Design review: an antibody Fv against the transcriptional repressor CzrA

Target, CzrA from Acidimicrobiaceae (possibly one domain of the full protein): MSPTKSIVTAQVGNETPPVGKASSRSACAAPDQPIDEVDPLEDPELAQAMKALGNPTRIKIFRLIAERHTCITGELVAELPLAQSTVSEHLRILREANLIQGEIEGPRTSYCINQRILTALKRSIMAL
Starting antibody Fv, heavy chain (HC) then light chain (LC): VH: EVQLVESGGGLVQPKGSLKLSCAASGFDFSKYMMNWVRQAPGKGLEWVARIDKIGDKYVTYYADSVKDRFTISRDDSQSMLYLQMNNLKTEDTAMYYCVRSTLSYWGQGTSVTVSS VL: DIQMTQSPASLSASVGETVTITCRASGNNVDYVAWFQQKQGKSPQLLVYNTDKLADGVPSRFSGSGSGTQYSLKINSLQPEDFGSYYCQHFDVFLWTFGGGTKLEIK

The two are predicted to dock like this:
């Protein structure tokens, strides 16, 4: 029985997003990189992610987004005893740590979990 | 080209032991999570164990069905993956596959039969 | 822990038909699913990763889709080489979880 000779290099096209241009359709689309290829976070990124999640309200927001796959700010405000400006500030903190991603849909922004960063965070934590 | 070649299968009696090996080539072995997956005759796929290398540390995970009986290990300098199977049971009878997590390259498998 | 309930368990179809295989995840988090094809007597081969990304060398008649708890593999215009077993798989850092499989047979 001959071994399979031609193993196609199964490389997903790794396209860098255009500089200075938000994806108008795809910020929350599945990444091109296989999710099981994501490297652990380096210590500066790990610290930033842990700092952003180091707040009970942001954990609740993160969990709500994960449960719903995407959320707009209004949906989060409806679930929390917080003003919209406070929810928006929490979203900014999570987004700056790359834990969530925003996608513009008409007049609103939808938020989703950054699965690449969440996976990297999990790997990093398991090695502590 | 990525290649994974399993060996070490065979016939073994219940409560016996067996050590499976997987020789890897065609990629930087130390950068990848490695798995064992098994398939009982006529049945579906069952994940068995994973070993990850994160920095200088190895992190291992096991399916409940094999926990405390099987040990996954690796030798990154020789690009080898291992599965030490102890206290074998008839339900461990299966084809055992070596699987790289990224892009899920699979070997051809090695057969383990646990029978009196 | 996520369980993957795959349906149907078996499916008969003719060459040229379009078929859809589904998996339901027990969790309701946003996840990614992979799909594998296993031909009789062979090891499984990756078809789809990250829910909807085709692996290199996989024909475009295969497509994956889904979100949340519902995921599908669609095979357009079946070819003779497409008959075999198909498995969905969820990746987690801790473990892999496979669906029970779908045996696709020629009618």
């Amino acid at each position: 029985m001959s071994p399979t000779k031609s193993i196609v290099t199964a490389q997903v096209g790794n396209e860098t997003p255009p500089v200075g241009k938000a994806s108008s359709r795809s910020a929350c689309a599945a990444p091109d990189q296989p999710i099981d290829e994501v490297d652990p976070l380096e210590d500066p990124e790990l610290a930033q992610a842990m700092k952003a999640l180091g707040n009970p309200t942001r954990i609740k927001i993160f969990r709500l987004i994960a449960e719903r796959h995407t959320c707009i700010t209004g949906e989060l405000v409806a679930e929390l005893p917080l003003a919209q400006s406070t929810v928006s500030e929490h979203l900014r903190i999570l987004r700056e740590a790359n834990l969530i991603q925003g996608e513009i849909e008409g007049p609103r922004t939808s938020y989703c979990i950054n699965q690449r960063i969440l996976t990297a965070l999990k790997r990093s934590i398991m090695a502590l | 080209e990525v290649q994974l070649v399993e060996s070490g299968g065979g016939l073994v009696q219940p409560k016996g032991s067996l050590k499976l090996s997987c020789a890897a080539s065609g990629f930087d072995f130390s950068k990848y999570m490695m798995n064992w997956v098994r398939q009982a005759p006529g049945k579906g796929l069952e994940w068995v164990a994973r070993i990850d290398k994160i920095g200088d540390k190895y992190v291992t995970y096991y399916a409940d069905s094999v926990k405390d009986r099987f040990t996954i290990s690796r030798d990154d300098s020789q690009s080898m993956l291992y599965l030490q199977m102890n206290n074998l049971k008839t339900e461990d009878t299966a084809m055992y596959y070596c699987v790289r997590s990224t892009l899920s390259y699979w070997g051809q498998g090695t057969s383990v039969t646990v029978s009196s | 822990d996520i369980q993957m309930t795959q349906s149907p368990a078996s499916l008969s179809a003719s060459v040229g038909e379009t078929v859809t295989i589904t998996c339901r995840a027990s969790g309701n988090n946003v996840d990614y699913v992979a799909w594998f094809q296993q031909k009789q007597g062979k090891s499984p081969q990756l078809l789809v990763y990250n829910t909807d990304k085709l692996a290199d060398g996989v024909p475009s008649r295969f497509s994956g889709s889904g979100s949340g708890t519902q995921y599908s593999l669609k095979i357009n215009s079946l070819q003779p080489e497409d008959f075999g077993s198909y498995y969905c798989q969820h990746f987690d850092v801790f473990l892999w979880t496979f669906g029970g499989g779908t045996k696709l047979e020629i009618k």

Residues are numbered sequentially along each chain shown. Structures and changes in binding alike were calculated by a model; nothing here was tested at the bench.

The site on CzrA combines an extended loop, Ala30 to Pro40, with helical surface around Ala66 and Glu67 and between Gln115 and Ala127. The loop is rich in proline and carries acidic residues: Asp32, Asp36, Glu37 and Asp39. The helix beside it offers basic Lys122 and Arg123 among small and greasy residues such as Ala127 and Met126. In the starting model, HC Asp52 formed a salt bridge with target Arg123, while the light chain held the first part of the loop through LC Tyr32, Tyr49, Asn50 and Lys53. Each mutant below was built on the running best and compared with it.

The first mutant combined HC Ile54→Gln + LC Val30→Gln + LC Asn50→Phe, and it was predicted to bind far worse than the starting design. HC Ile54, in CDR-H2, had packed against target Pro40, Arg123 and Ala127. LC Val30, in CDR-L1, had no steady contact. LC Asn50, in CDR-L2, had used its side chain to hydrogen-bond the backbone of target Pro31, Gln33 and Ile35 while resting on Pro34. The mutant's placement was too uncertain for its new contacts to be read. One likely contributor is that phenylalanine cannot replace asparagine's hydrogen bonds, but the three mutations were not separated. The starting design remained the running best.

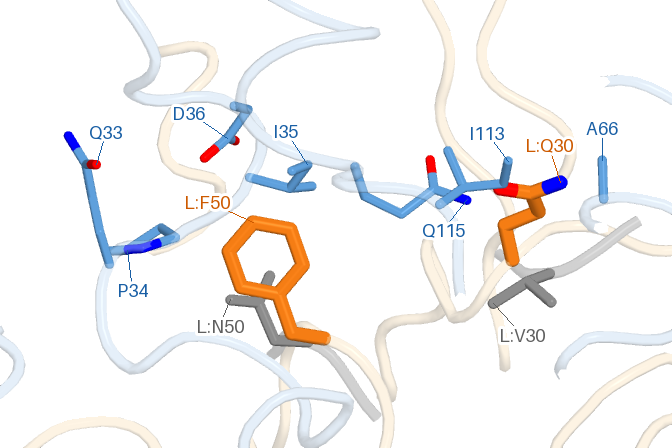
Close-up of LC Asn50→Phe and LC Val30→Gln laid onto the earlier pose, with old side chains gray, new ones orange and target residues including Gln33, Pro34, Ile35 and Gln115 blue. Here and below, any dashes link polar atoms that lie close in one sampled model; the text follows the consensus of the predictions, so the two can differ.

The next mutant carried HC Gly55→Lys + HC Thr102→Gly. It outperformed the running best in silico and replaced it. HC Gly55, in CDR-H2, had made no steady contact; Lys55 formed a salt bridge with target Asp43. In CDR-H3, HC Thr102 had packed on target Glu37 and hydrogen-bonded Asp36 through its backbone, and Gly102 kept only the backbone bond. The new pairing of opposite charges probably helped, though the pose also shifted and the two mutations were not tested apart.

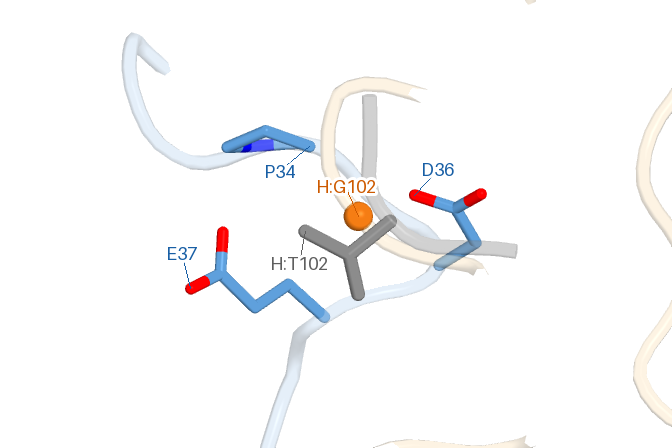
Close-up of HC Thr102→Gly near target Pro34, Asp36 and Glu37.

HC Asp52→Glu + LC Phe91→Tyr followed, and predicted affinity was essentially unchanged, so the running best stayed in place. HC Glu52, in CDR-H2, preserved the salt bridge with target Arg123, as expected when one acid replaces another. LC Tyr91, in CDR-L3, still packed on target Ile35 and Asp36 but lost Phe91's contact with Thr119. That loss had no visible cost in the pair.

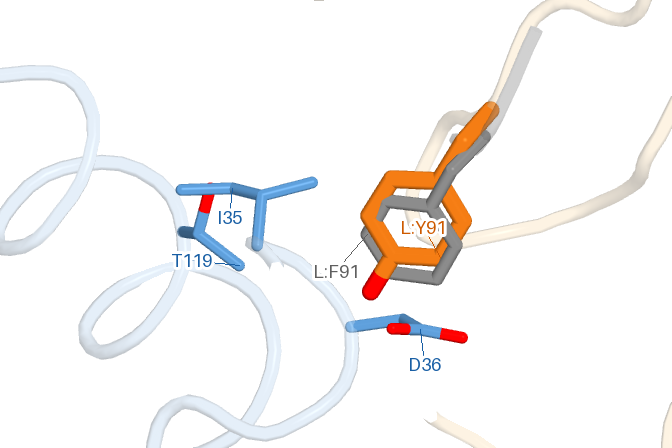
Close-up of LC Phe91→Tyr with target Ile35, Asp36 and Thr119.

The mutant with HC Tyr32→Lys + LC Val30→Ile + LC Phe94→Thr was predicted to bind more tightly and became the running best. In CDR-H1, HC Tyr32 had hydrogen-bonded and packed on target Glu37; Lys32 made a salt bridge with it instead. LC Ile30 had no more steady contact than Val30 had, and LC Thr94, in CDR-L3, stayed against target Met126 despite its smaller side chain. Nearby, the unmutated LC Asn29 gained side-chain hydrogen bonds to the backbone of target Ala66 and Glu67. A positive charge facing Glu37 is a plausible source of the gain, but the mutations came as a set.

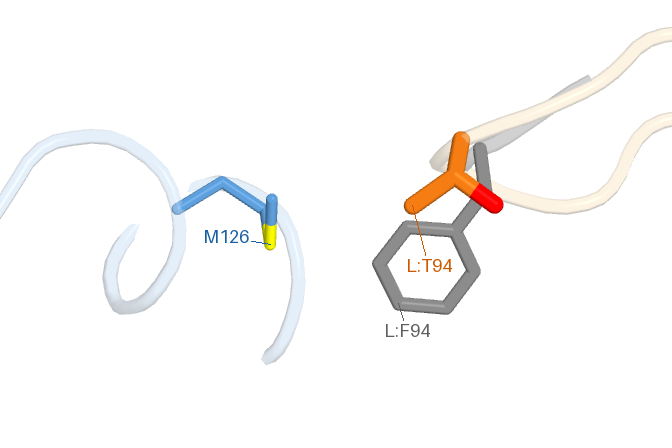
Close-up of LC Phe94→Thr beside target Met126.

With HC Ser101→Arg + HC Gly102→Pro + LC Tyr49→Trp, the mutant was predicted to bind far more weakly, and the running best was kept. HC Arg101, in CDR-H3, did add a salt bridge to target Asp36, where Ser101 had only packed. Next to it, Pro102 packed on target Glu37 but lost Gly102's backbone hydrogen bond to Asp36. LC Tyr49, a framework residue beside CDR-L2, had hydrogen-bonded the backbone of target Asp32 and packed on Pro34; Trp49 packed on Asp32, Gln33 and Pro34 without that bond. The pose moved, and HC Met33 and HC Leu103 lost their contacts with target Asp36 and Pro34. The new charge pair evidently did not offset the combined losses.

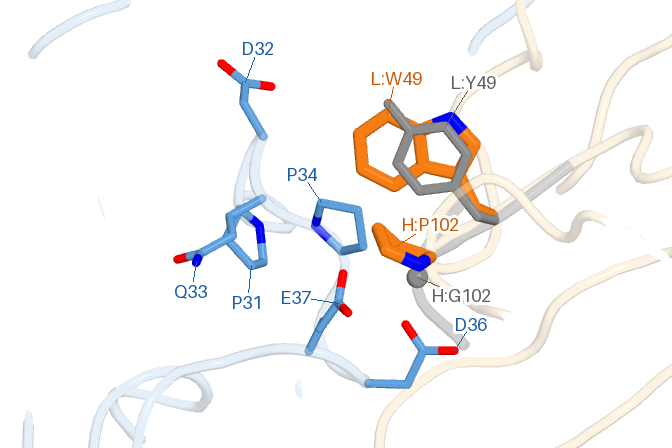
Close-up of LC Tyr49→Trp and HC Gly102→Pro, the old binder laid onto the new pose, with target residues including Asp32, Pro34, Asp36 and Glu37.

HC Asp52→Tyr + LC Asn50→Phe came next and was expected to hurt binding badly, leaving the running best untouched. HC Asp52 had supplied the salt bridge to target Arg123, and LC Asn50 the side-chain hydrogen bonds to the backbone of Pro31, Gln33 and Ile35. No reliable placement emerged for the mutant. Tyrosine lacks the negative charge that paired with Arg123, and phenylalanine lacks asparagine's polar group, so either mutation, or both, could be responsible.

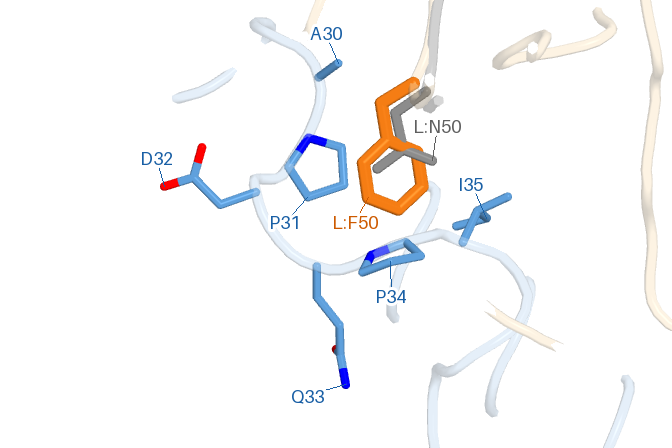
Close-up of LC Asn50→Phe laid onto the earlier pose, with target residues including Pro31, Gln33, Pro34 and Ile35.

Two CDR-H3 mutations, HC Ser101→Gly + HC Leu103→Glu, left predicted binding about level, and neither was carried forward. HC Ser101 had packed on target Asp36, which Gly101 scarcely reached. HC Leu103 had packed on target Pro34, and Glu103 had no steady contact. LC Asn29 also lost its hydrogen bonds to target Ala66 and Glu67. The contacts do not explain why so many losses cost so little.

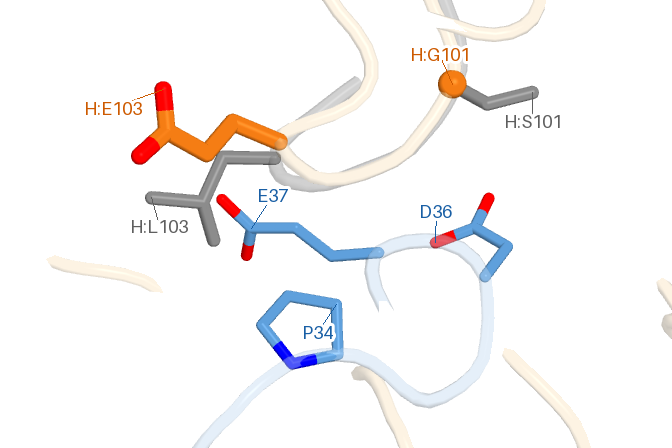
Close-up of HC Leu103→Glu and HC Ser101→Gly with target Pro34, Asp36 and Glu37.

HC Lys55→Arg + HC Leu103→Arg + LC Asp31→Ser also matched the running best in silico without displacing it. HC Arg55 kept the salt bridge with target Asp43, consistent with its unchanged charge. HC Arg103 still packed on target Pro34, and LC Ser31, in CDR-L1, still packed on Gln115, as Asp31 had. Elsewhere, LC Asp92 gained a salt bridge with target Lys122, while LC Asn29 again lost its hydrogen bonds and LC Thr94 left Met126.

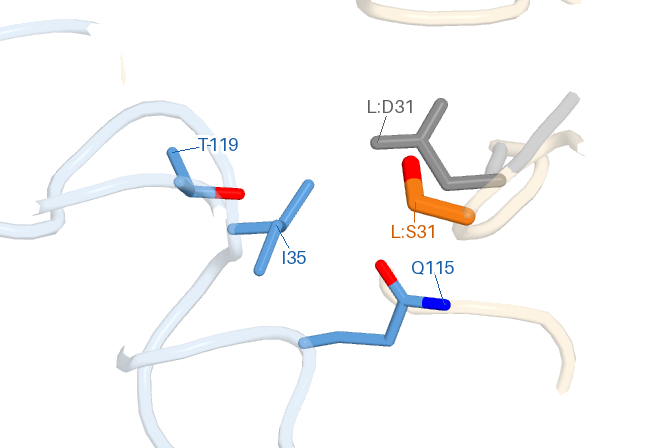
Close-up of LC Asp31→Ser with target Ile35, Gln115 and Thr119.

The light-chain pair LC Tyr32→Trp + LC Tyr49→Leu underperformed the running best in silico and was set aside. LC Trp32, in CDR-L1, still packed on the same target residues as Tyr32: Ala30, Pro31, Ile35 and Gln115. LC Leu49 kept the packing on target Pro34 but not Tyr49's hydrogen bond to the backbone of Asp32, which a leucine side chain cannot make. That loss may have contributed. A new salt bridge between HC Arg100 and target Glu37 did not rescue the mutant.

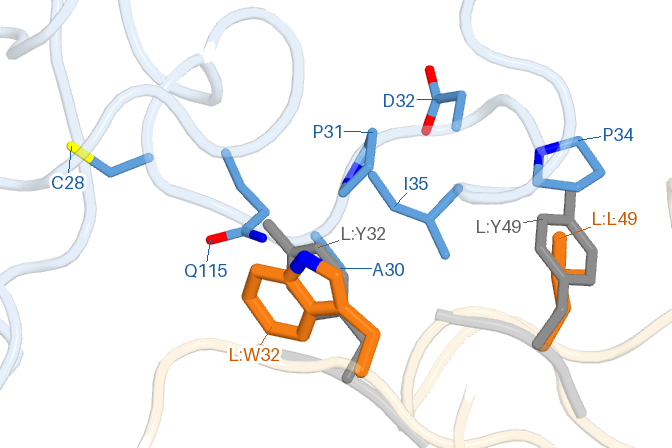
Close-up of LC Tyr32→Trp and LC Tyr49→Leu with target residues including Ala30, Asp32, Pro34 and Gln115.

HC Asp52→Glu + HC Asp56→Phe + LC Phe91→Tyr was predicted to bind better and became the running best. HC Glu52 again held target Arg123, and LC Tyr91 again packed on Ile35 and Asp36. The conspicuous change was in CDR-H2: HC Asp56 had made no steady contact, whereas Phe56 packed on target Val38, Asp39, Pro40, Arg123, Ser124 and Ala127. The pose shifted, bringing HC Lys53 into a salt bridge with target Asp39 and a side-chain hydrogen bond to the backbone of Val38, while HC Ile54 lost Pro40 and Arg123. Because the other two mutations had been neutral as a pair in an earlier background, Phe56 is the likeliest source of the gain, probably through its large nonpolar surface.

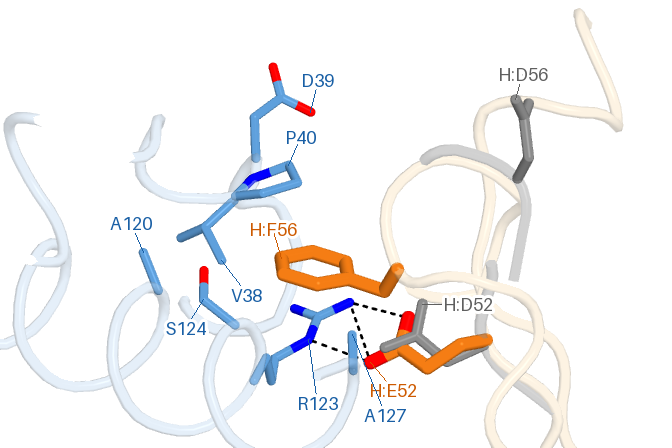
Close-up of HC Asp56→Phe and HC Asp52→Glu, the old binder laid onto the new pose, with target residues including Val38, Pro40, Arg123 and Ala127.

For HC Lys57→Arg + HC Ser101→Gly + LC Lys53→Ala, predicted affinity decreased, and the running best stood. HC Arg57, in CDR-H2, still packed on target Ala127. HC Ser101 had by now been hydrogen-bonding target Glu37; Gly101 gave that up. LC Lys53, in CDR-L2, had paired with target Asp32, hydrogen-bonded the backbone of Ala30 and packed on it, and Ala53 kept none of this. Losing the lysine's charge and reach probably mattered, though the share due to each mutation is unknown.

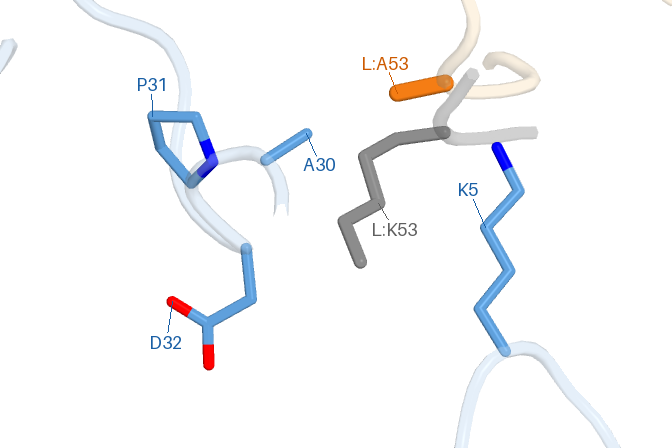
Close-up of LC Lys53→Ala with target Lys5, Ala30, Pro31 and Asp32.

HC Phe56→Trp + LC Tyr91→Phe was predicted to bind worse than the running best, which was retained. HC Trp56 kept most of Phe56's packing and added a side-chain hydrogen bond to the backbone of target Val38. LC Phe91 held Ile35 and Asp36 and also reached Arg123. Around them, however, HC Lys53 lost its bond to Val38, HC Lys57 left Ala127 and HC Tyr61 left Met126. The bulkier tryptophan may have disturbed these neighbors, but the pair leaves that unproven.

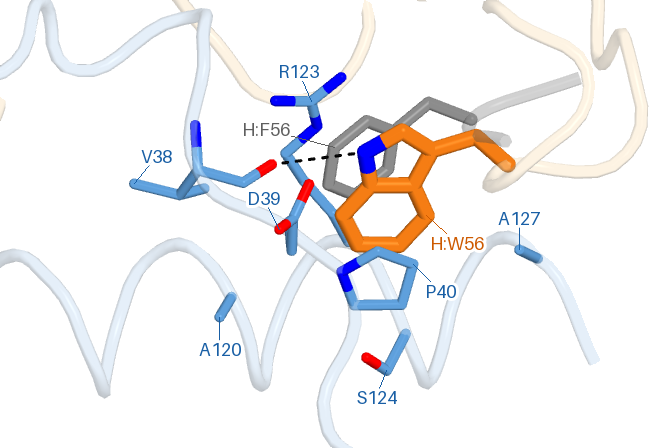
Close-up of HC Phe56→Trp with target residues including Val38, Asp39, Pro40 and Arg123.

HC Lys53→Tyr + LC Tyr49→Trp + LC Val93→Trp was likewise expected to weaken binding, and the running best held. HC Tyr53 kept the side-chain hydrogen bond to the backbone of target Val38 but exchanged the salt bridge with Asp39 for a hydrogen bond. LC Trp49 again packed on the loop without Tyr49's bond to the backbone of Asp32. LC Trp93, in CDR-L3, kept target Lys122 and lost Arg123. Losing a charge pair at Asp39 may be part of the cost; the three mutations cannot be told apart.

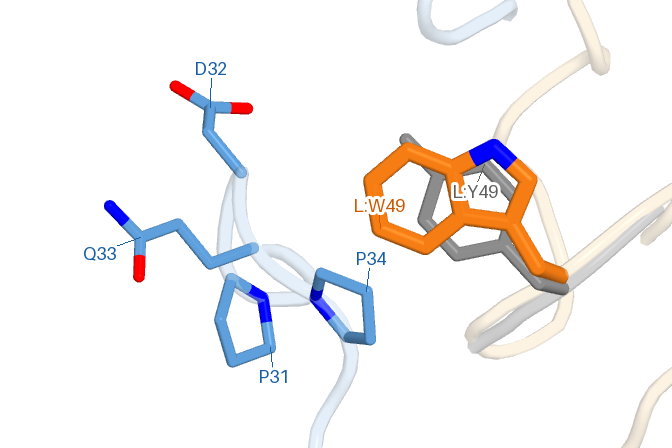
Close-up of LC Tyr49→Trp, the old binder laid onto the new pose, with target Pro31, Asp32, Gln33 and Pro34.

LC Tyr32→Ser + LC Asn50→Leu was predicted to bind more weakly, so the running best was unchanged. LC Ser32 made only slight contact with target Ile35, where Tyr32 had also covered Ala30, Pro31 and Gln115. LC Leu50 packed on Pro31, Ile35 and Gln115 but lost all of Asn50's hydrogen bonds to the loop backbone. A smaller residue at one position and a nonpolar one at the other fit the decline, without showing which weighed more.

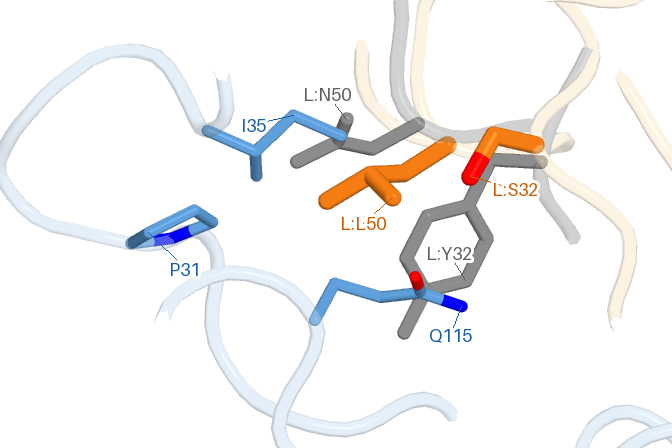
Close-up of LC Asn50→Leu and LC Tyr32→Ser, the old binder laid onto the new pose, with target Pro31, Ile35 and Gln115.

The overall best was therefore the mutant that introduced HC Phe56, together with the mutations it inherited. It is predicted to bind far more tightly than the starting design, with a confidently modelled interface.

Final antibody Fv, heavy chain then light chain: VH: EVQLVESGGGLVQPKGSLKLSCAASGFDFSKKMMNWVRQAPGKGLEWVARIEKIKFKYVTYYADSVKDRFTISRDDSQSMLYLQMNNLKTEDTAMYYCVRSGLSYWGQGTSVTVSS VL: DIQMTQSPASLSASVGETVTITCRASGNNIDYVAWFQQKQGKSPQLLVYNTDKLADGVPSRFSGSGSGTQYSLKINSLQPEDFGSYYCQHYDVTLWTFGGGTKLEIK

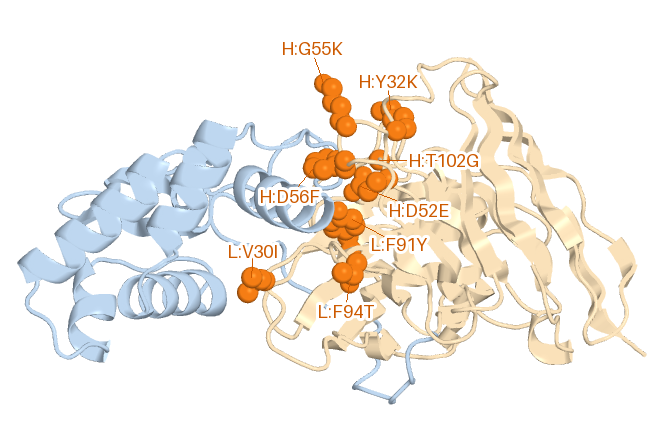
The whole final complex, with CzrA pale blue, the antibody pale orange and the side chains that differ from the start shown as orange spheres.

What the predictions favor is a binder that answers the loop's acids with positive charge. In the final model HC Lys32 pairs with target Glu37, HC Lys53 and Lys55 with Asp39, and LC Lys53 with Asp32. Arginine served as well as lysine at HC 55 in an earlier background. HC 52 should stay acidic to face target Arg123, with aspartate and glutamate looking interchangeable. HC 56 favors phenylalanine over the Pro40, Arg123 and Ala127 surface; tryptophan there came with a decline, though alongside another mutation.

On the light chain, Asn50 deserves the most protection: phenylalanine twice and leucine once all accompanied weaker predicted binding. Tyr49 is similar, with tryptophan twice and leucine once in weaker mutants, each lacking the hydrogen bond to Asp32's backbone. Tyr32 is best kept, since both tryptophan and serine appeared in declines. All these mutations had companions, so these are cautions rather than isolated effects. LC 91 accepts phenylalanine or tyrosine in the contacts, and HC 103 and LC 31 looked tolerant. The main things to avoid are nonpolar replacements for the side chains that bond the loop's backbone, and loss of charge opposite Asp32, Asp39 or Arg123.